Engineer: The target is a pentapeptide repeat-containing protein from Schaalia: MIELKEAGVNRSGKMTYHGVLHRLRVEGIDFSGLALDNFHVADVVLRNCDFSRAKVEVFSPGRPHFPCEFIDCSFDRVNFRQVFGLPNRFVGCSFKGARLSRWKLEETDLVDCDFDGATLRQVIVWGSMEERETPTRPARSWVNEIRGNDFSGARFIDSDFRCGVDLTLQKLPVGPDYIYAEDVPAALARGEEVLEGLDPADRKRAAFLLRMIQDELDNGQKQLFFARFRDHSDSMWFPMREAMNQE

The starting design is a 93-residue minibinder: GISREPKKLDELLKRLIEIAKEKISDYEYRPYLLFEDEGGIEKYKNYKKYFEILLHIFYYFLEGIEVTEKEFKQIEEAAKYLIEQGLLKESQV

Predicted complex (target, then binder):
Amino acid sequence: MIELKEAGVNRSGKMTYHGVLHRLRVEGIDFSGLALDNFHVADVVLRNCDFSRAKVEVFSPGRPHFPCEFIDCSFDRVNFRQVFGLPNRFVGCSFKGARLSRWKLEETDLVDCDFDGATLRQVIVWGSMEERETPTRPARSWVNEIRGNDFSGARFIDSDFRCGVDLTLQKLPVGPDYIYAEDVPAALARGEEVLEGLDPADRKRAAFLLRMIQDELDNGQKQLFFARFRDHSDSMWFPMREAMNQE
Amino acid sequence: GISREPKKLDELLKRLIEIAKEKISDYEYRPYLLFEDEGGIEKYKNYKKYFEILLHIFYYFLEGIEVTEKEFKQIEEAAKYLIEQGLLKESQV
Repeated sequence: MIELKEAGVNRSGKMTYHGVLHRLRVEGIDFSGLALDNFHVADVVLRNCDFSRAKVEVFSPGRPHFPCEFIDCSFDRVNFRQVFGLPNRFVGCSFKGARLSRWKLEETDLVDCDFDGATLRQVIVWGSMEERETPTRPARSWVNEIRGNDFSGARFIDSDFRCGVDLTLQKLPVGPDYIYAEDVPAALARGEEVLEGLDPADRKRAAFLLRMIQDELDNGQKQLFFARFRDHSDSMWFPMREAMNQE
Repeated sequence: GISREPKKLDELLKRLIEIAKEKISDYEYRPYLLFEDEGGIEKYKNYKKYFEILLHIFYYFLEGIEVTEKEFKQIEEAAKYLIEQGLLKESQV
């Protein structure tokens, strides 16, 4: 077991932090600008630590039963190439200008975090999950606390909110590439009216857009936030957005 | 086979996990691919299975716990599956 303040430096100059550090509390550690091969710690509370401009190959804080908590930490302009860890809690953290990829926020709280200028690519923010047992795994459930976050300056690429995230508790980006609606059934109905006027290829894509939105509504996502896919044509996207978007 | 050198094993596990996670993400962000891709539902289930197995092995490996012979076989099976899917070259294992 390696304590958080100890670091291994490989011959490439990359640093690693790993181990289970039984309720270790640390404050004010400067990781800024470091190239980290692995950041894997569990059962650690980090307060006021600076990860700004860090380049992390694998960011995997936490593991089952051994969570990590980040309080008032800066992740400004970080590049997380891969994110695996859970469970985690981020409170009052900054992700300004961060590049975040392939992060499924299962069993992960986000409270009062700032994402101004961040790019989120293939990031899912989950509200809750209830998983039935399988022959190899018992039933499990979790509920994330997602509130007070400022995503208004963030760019969403193949990224969304699922399964009960209260979007009224977040600040979301507004623009021609986003659809937002609080009355999702009404938004779906308006989208259906547009479908008939689209050419066949656009109609197929629009119908699938509506199906994805309906499926998320059925799974408990009560407000709609949808970021335009890169392959959504202008001829499909803008009529659908104009019909469905609320405000 | 698979190298037992910790640095090479670290790199292999990260690569396998990354490939599986990318494919899982493709299906989860664009669910229509489950039905458009040949065998998409079965592929998605296999990617999730191997991802969970590999991630479990990787966590303990990072904590300094030696990978067992059973776990090496599981890594080999995951790699073989990804090679069969055209997502990994045999030379990369």

Where do they meet?

Analyst: Binder helices 1 and 3 lie against the target's strands and loops, around Asp37, His40, Arg63, Phe84 and Gln122. Binder helix 2 reaches the target's helical Phe208 and Met212. All structures and outcomes here are computed predictions, not measurements.

Engineer: Will the target be bound less tightly after Asp10Asn + Ile17Leu?

Analyst: No, more tightly, as modelled, so this becomes the reference, the design to build on and compare against. In helix 1, Asn10 replaces a likely repulsion from target Asp37 with a hydrogen bond and keeps the bond to Asn38. Leu17, like isoleucine, rests on target Phe84. Charge relief plausibly helps, but neither swap is tested alone.

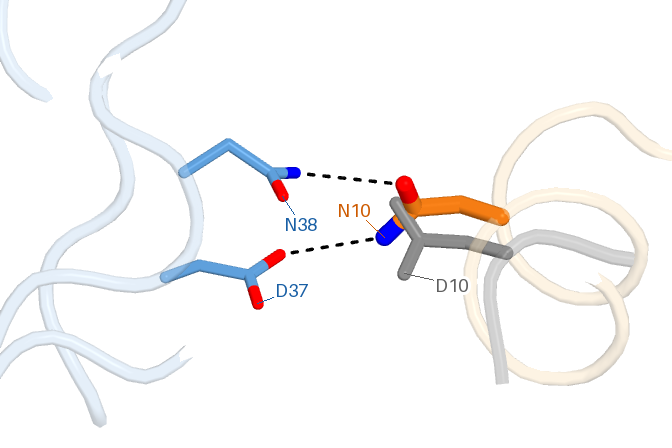
Asp10Asn beside target Asp37 and Asn38, with the old side chain gray, the new one orange and target residues blue. Dashes in these pictures mark polar contacts in a single prediction; only those that persist from model to model count as bonds in the text.

Engineer: Tighter or looser binding after Glu11His + Leu62Gln?

Analyst: Looser, in the prediction. His11 removes a helix 1 charge near target Asp37 but makes no lasting contact. In helix 3, Gln62 stays against target His40 and adds a hydrogen bond to Asn38. Elsewhere, links to target Arg205 and Arg137 disappear, perhaps outweighing those gains.

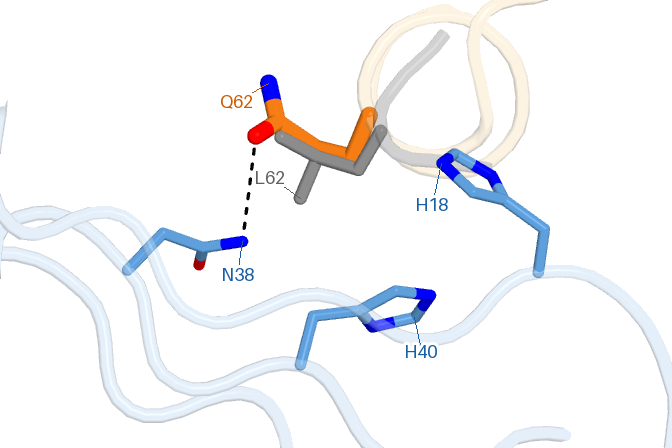
Leu62Gln with target His18, Asn38 and His40.

Engineer: Does the Glu28Met + Tyr59Val variant lose affinity?

Analyst: Yes, predicted affinity falls sharply. In the reference, helix 1's Glu28 pairs with target Lys104, while helix 3's Tyr59 touches target His40, Arg63 and Gly85. Methionine lacks the charge and valine is short and nonpolar, but the variant cannot be placed reliably, so the cause stays open.

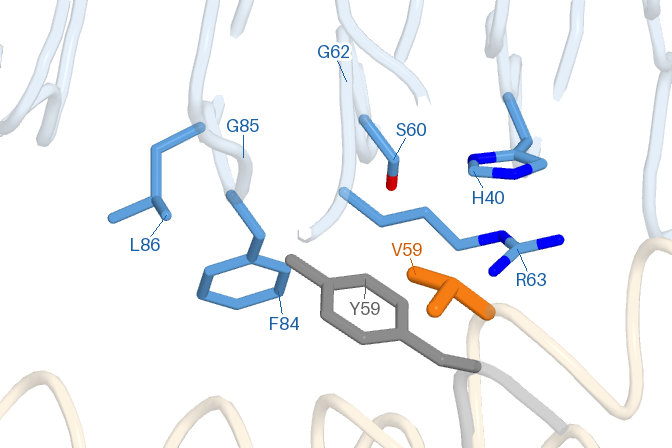
Tyr59Val with target His40, Arg63 and Gly85.

Engineer: Give a verdict on Glu28Tyr + Tyr29Asn: tighter, looser, or same binding?

Analyst: Far looser, as computed. These swaps at the end of helix 1 remove the charge facing target Lys104 and the ring lying on Asp158. With no dependable structure for the variant, neither can be singled out.

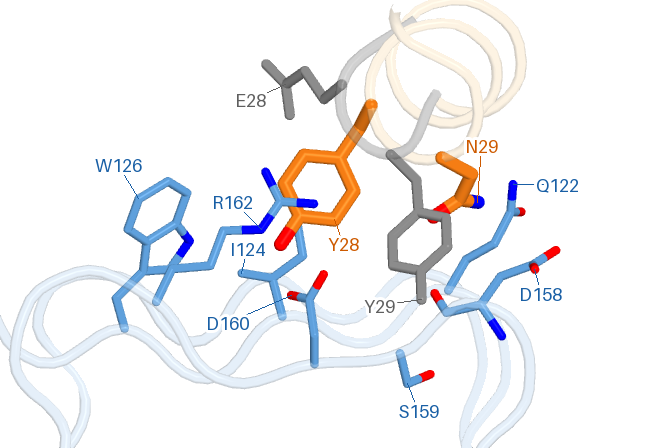
Glu28Tyr + Tyr29Asn laid onto the reference's pose, near target Gln122, Asp158 and Arg162.

Engineer: Does Phe51Ile leave binding unchanged?

Analyst: No, predicted binding goes down. Phe51 in helix 3 leans on target Phe84, whereas isoleucine finds no stable partner. The smaller, branched side chain probably cannot reach that ring.

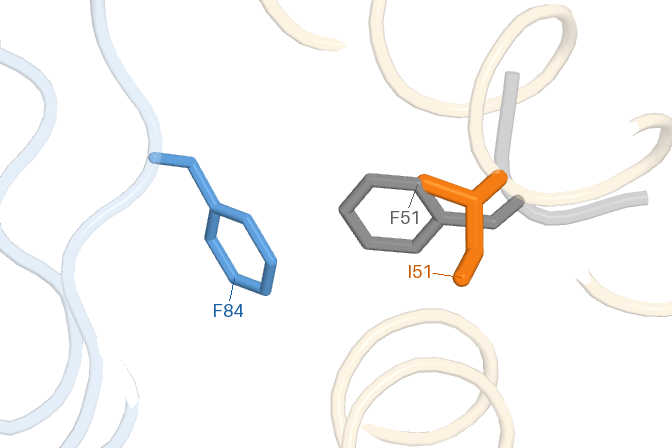
Phe51Ile beside target Phe84.

Engineer: Will the target be bound less tightly after Glu63Arg?

Analyst: Yes, far less tightly, in the model. Glu63 in helix 3 hydrogen-bonds to target His40 and forms a salt bridge with target Arg63. Reversing its charge presumably sets two arginines against each other, though the variant's placement is uncertain.

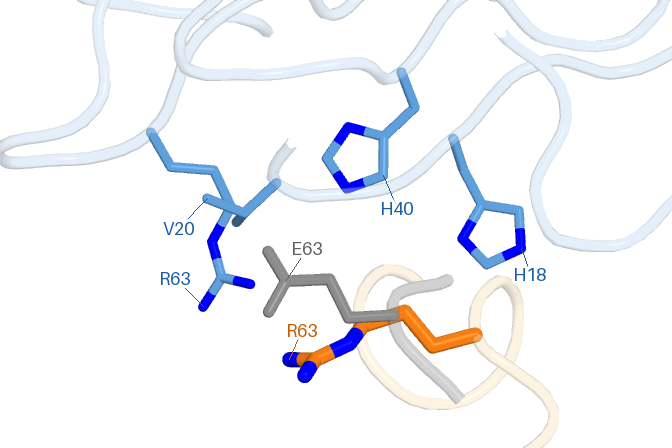
Glu63Arg with target His40 and Arg63.

Engineer: Tighter or looser after Lys14His?

Analyst: Looser, by prediction. Lys14 in helix 1 forms a salt bridge with target Asp37. Histidine touches target Asp37 and Val58 and bonds to Asn38, but it is mostly neutral, and these contacts apparently cannot replace the charge pair.

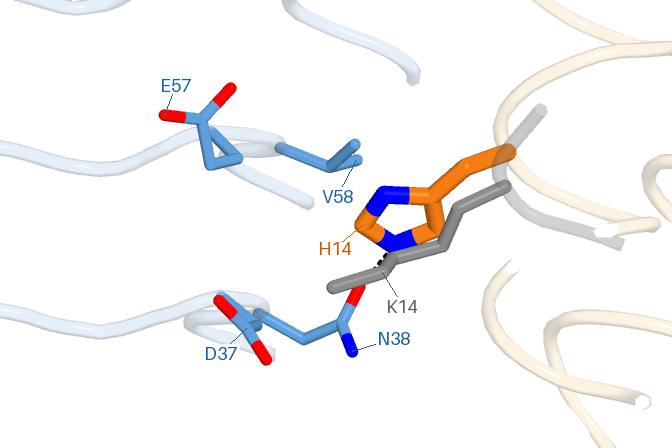
Lys14His with target Asp37, Asn38 and Val58.

Engineer: Does the Lys8Gln + Glu63Met variant lose affinity?

Analyst: Yes, modelled affinity is lost. Binder position 8 has no persistent contact either way. Met63 still touches target His40 but gives up the hydrogen bond and the bridge to target Arg63, while binder Tyr32 loses its bond to target Arg205. Glu63Met is the likelier cause, though this trial doesn't isolate it.

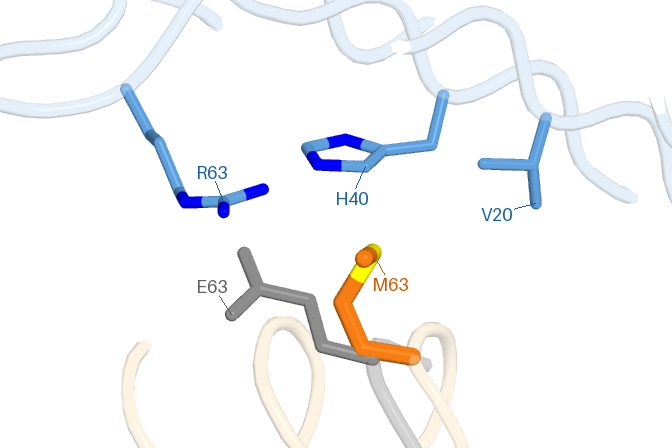
Glu63Met with target Val20, His40 and Arg63.

Engineer: Your verdict on Tyr59Gln: tighter, looser, or the same?

Analyst: Tighter, as predicted, and it becomes the reference. Gln59 stays against target His40 and Arg63, trading tyrosine's hydrogen bond to the Gly85 backbone for bonds to Ser60 and the Gly62 backbone. A flexible amide seems to suit this polar loop, even though contacts with target Phe229 and Arg205 lapse elsewhere.

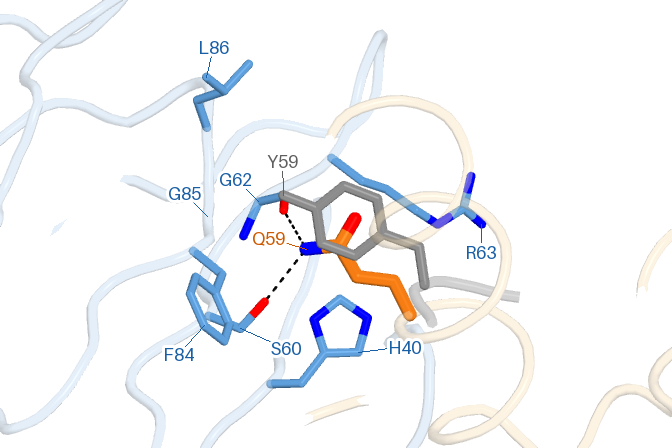
Tyr59Gln with target His40, Ser60, Gly62 and Arg63.

Engineer: Does Tyr29Thr leave binding unchanged?

Analyst: No, computed binding goes up, making this the reference. Thr29 still meets target Gln122, Ile124 and Asp158, and a hydrogen bond to Gln122 replaces tyrosine's bonds to the target backbone. The binder shifts, bringing its Glu22 and Ser25 onto target Arg102 while its Glu28 loses the bridge to target Lys104. The smaller side chain may let helix 1 settle better.

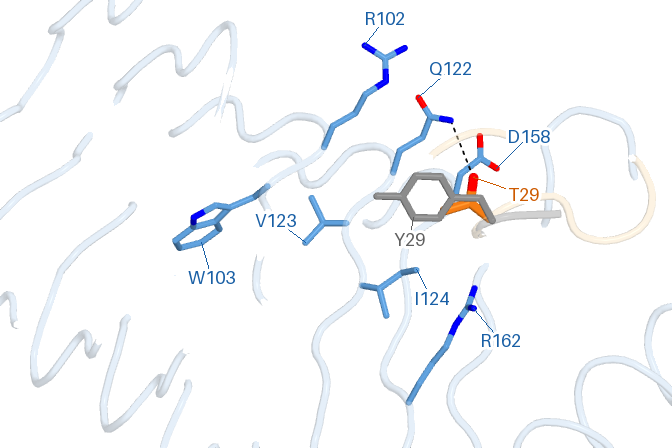
Tyr29Thr with target Arg102, Gln122, Ile124 and Asp158.

Engineer: Will the target be bound less tightly after Glu18Thr?

Analyst: No, about equally tightly in the model, so the reference stays. Thr18 in helix 1 keeps contact with target Gln82 but loses the salt bridge to Arg81, suggesting that bridge adds little.

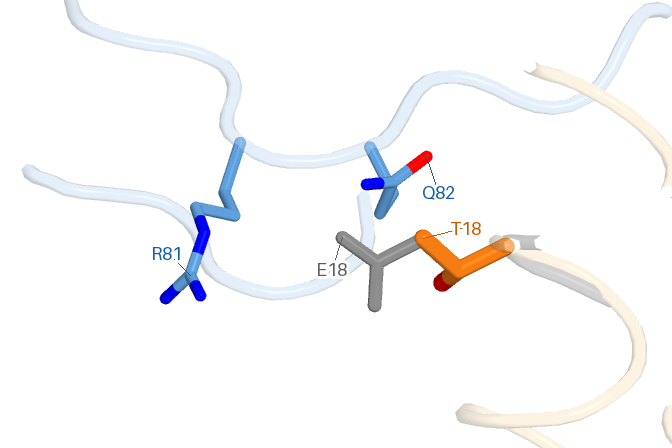
Glu18Thr with target Arg81 and Gln82.

Engineer: Tighter or looser after Glu18Thr + Phe35Glu?

Analyst: Neither, really, by prediction, and neither swap is kept. Thr18 behaves as before. In helix 2, Glu35 forms a salt bridge with target Arg211, where phenylalanine had no regular partner. That brings no evident gain, perhaps because water competes for surface charges.

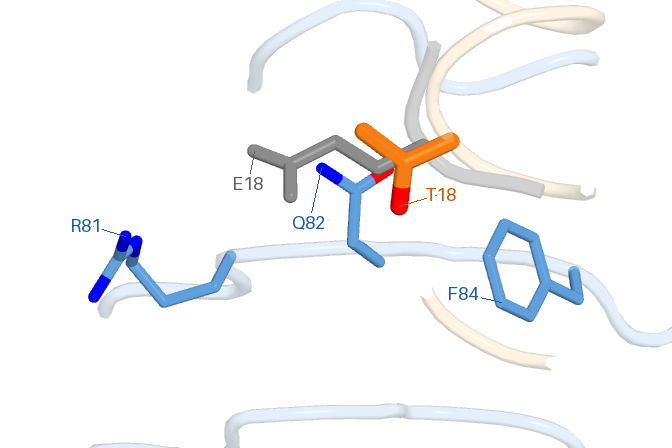
Glu18Thr with target Arg81, Gln82 and Phe84.

Engineer: Does the Lys21Gln + Ser25Glu variant lose affinity?

Analyst: Yes, a large loss is predicted. In helix 1, Gln21 still touches target Phe84 but lacks lysine's hydrogen bonds to the backbone of Val83 and Arg102. Glu25 gains a salt bridge with target Arg102, which serine only touched, yet the binder shifts and its Asp26 and Thr29 lose their bonds to target Gln122. Either swap could be responsible.

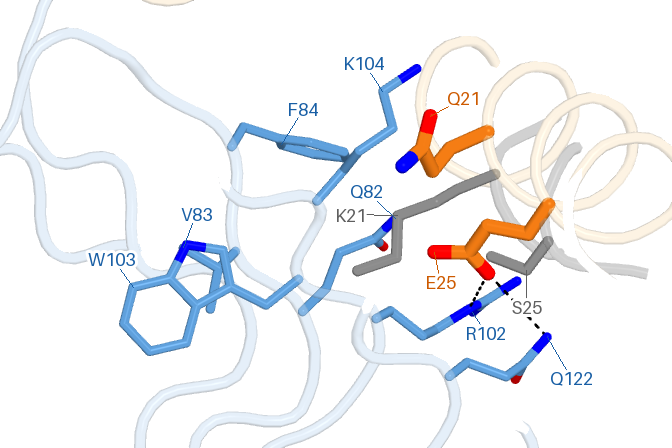
Lys21Gln + Ser25Glu with target Val83, Phe84, Arg102 and Gln122.

Engineer: Give a verdict on Glu18Gln: tighter, looser, or the same?

Analyst: About the same, as computed, and the reference stands. Like threonine, glutamine stays on target Gln82 without the bridge to Arg81, so this charge again looks dispensable.

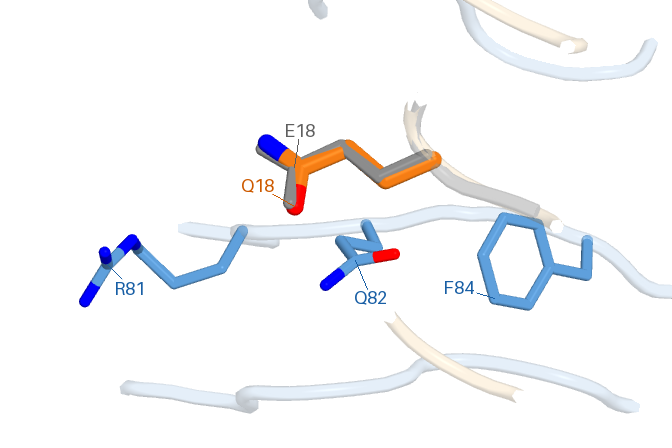
Glu18Gln with target Arg81, Gln82 and Phe84.

Engineer: Does Lys21Asn + Glu22Gln leave binding unchanged?

Analyst: No, expected binding goes down. The shorter Asn21 bonds to target Gln82 instead of the Val83 and Arg102 backbone. Its neighbour Gln22 trades a salt bridge with target Arg102 for hydrogen bonds to Arg102 and Gln122. The binder moves, and its Phe51 and Leu55 leave target Phe84. Lys21 may anchor helix 1, but it is never swapped alone.

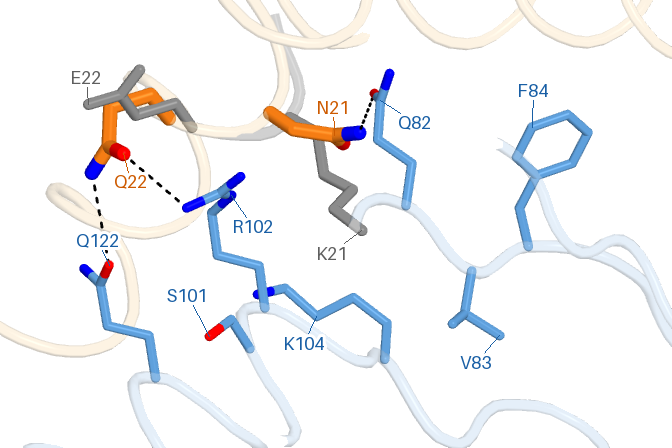
Lys21Asn + Glu22Gln with target Gln82, Phe84, Arg102 and Gln122.

Engineer: Which design comes out best overall?

Analyst: The one carrying Asp10Asn + Ile17Leu + Tyr29Thr + Tyr59Gln, predicted to bind far better than the start, with a confidently modelled interface: GISREPKKLNELLKRLLEIAKEKISDYETRPYLLFEDEGGIEKYKNYKKYFEILLHIFQYFLEGIEVTEKEFKQIEEAAKYLIEQGLLKESQV

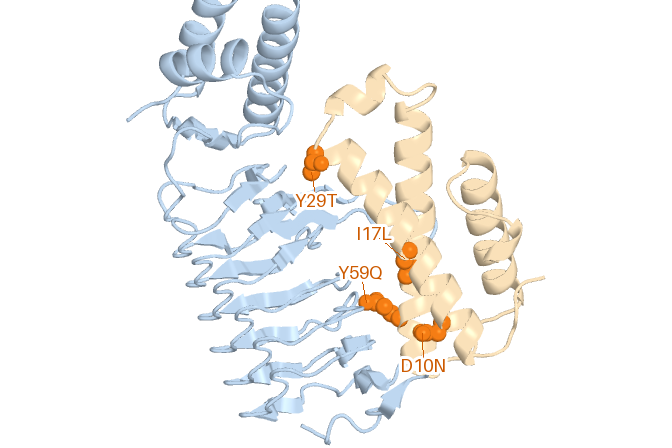
The final complex, with the target pale blue, the binder pale orange and side chains that differ from the start as orange spheres.

Engineer: What does this target want from a binder?

Analyst: On helix 1, the predictions favor neutral Asn10 and positive Lys14 facing target Asp37, probably a long Lys21 reaching the target backbone, and compact Thr29 beside target Gln122. On helix 3, they favor Gln59's amide at target Ser60 and Gly62, and negative Glu63 against target His40 and Arg63. Target Phe84 is surrounded by the binder's hydrophobic Leu17, Phe51, Leu55 and Phe58. Binder position 18 tolerates threonine or glutamine.

The predictions argue against arginine at binder position 63 above all, and against histidine at 14 or isoleucine at 51. Paired swaps involving binder positions 21, 28 or 62 also fare worse, though individual blame is unresolved. An extra hydrogen bond or salt bridge is no guarantee of better predicted binding, particularly when other contacts are lost alongside it.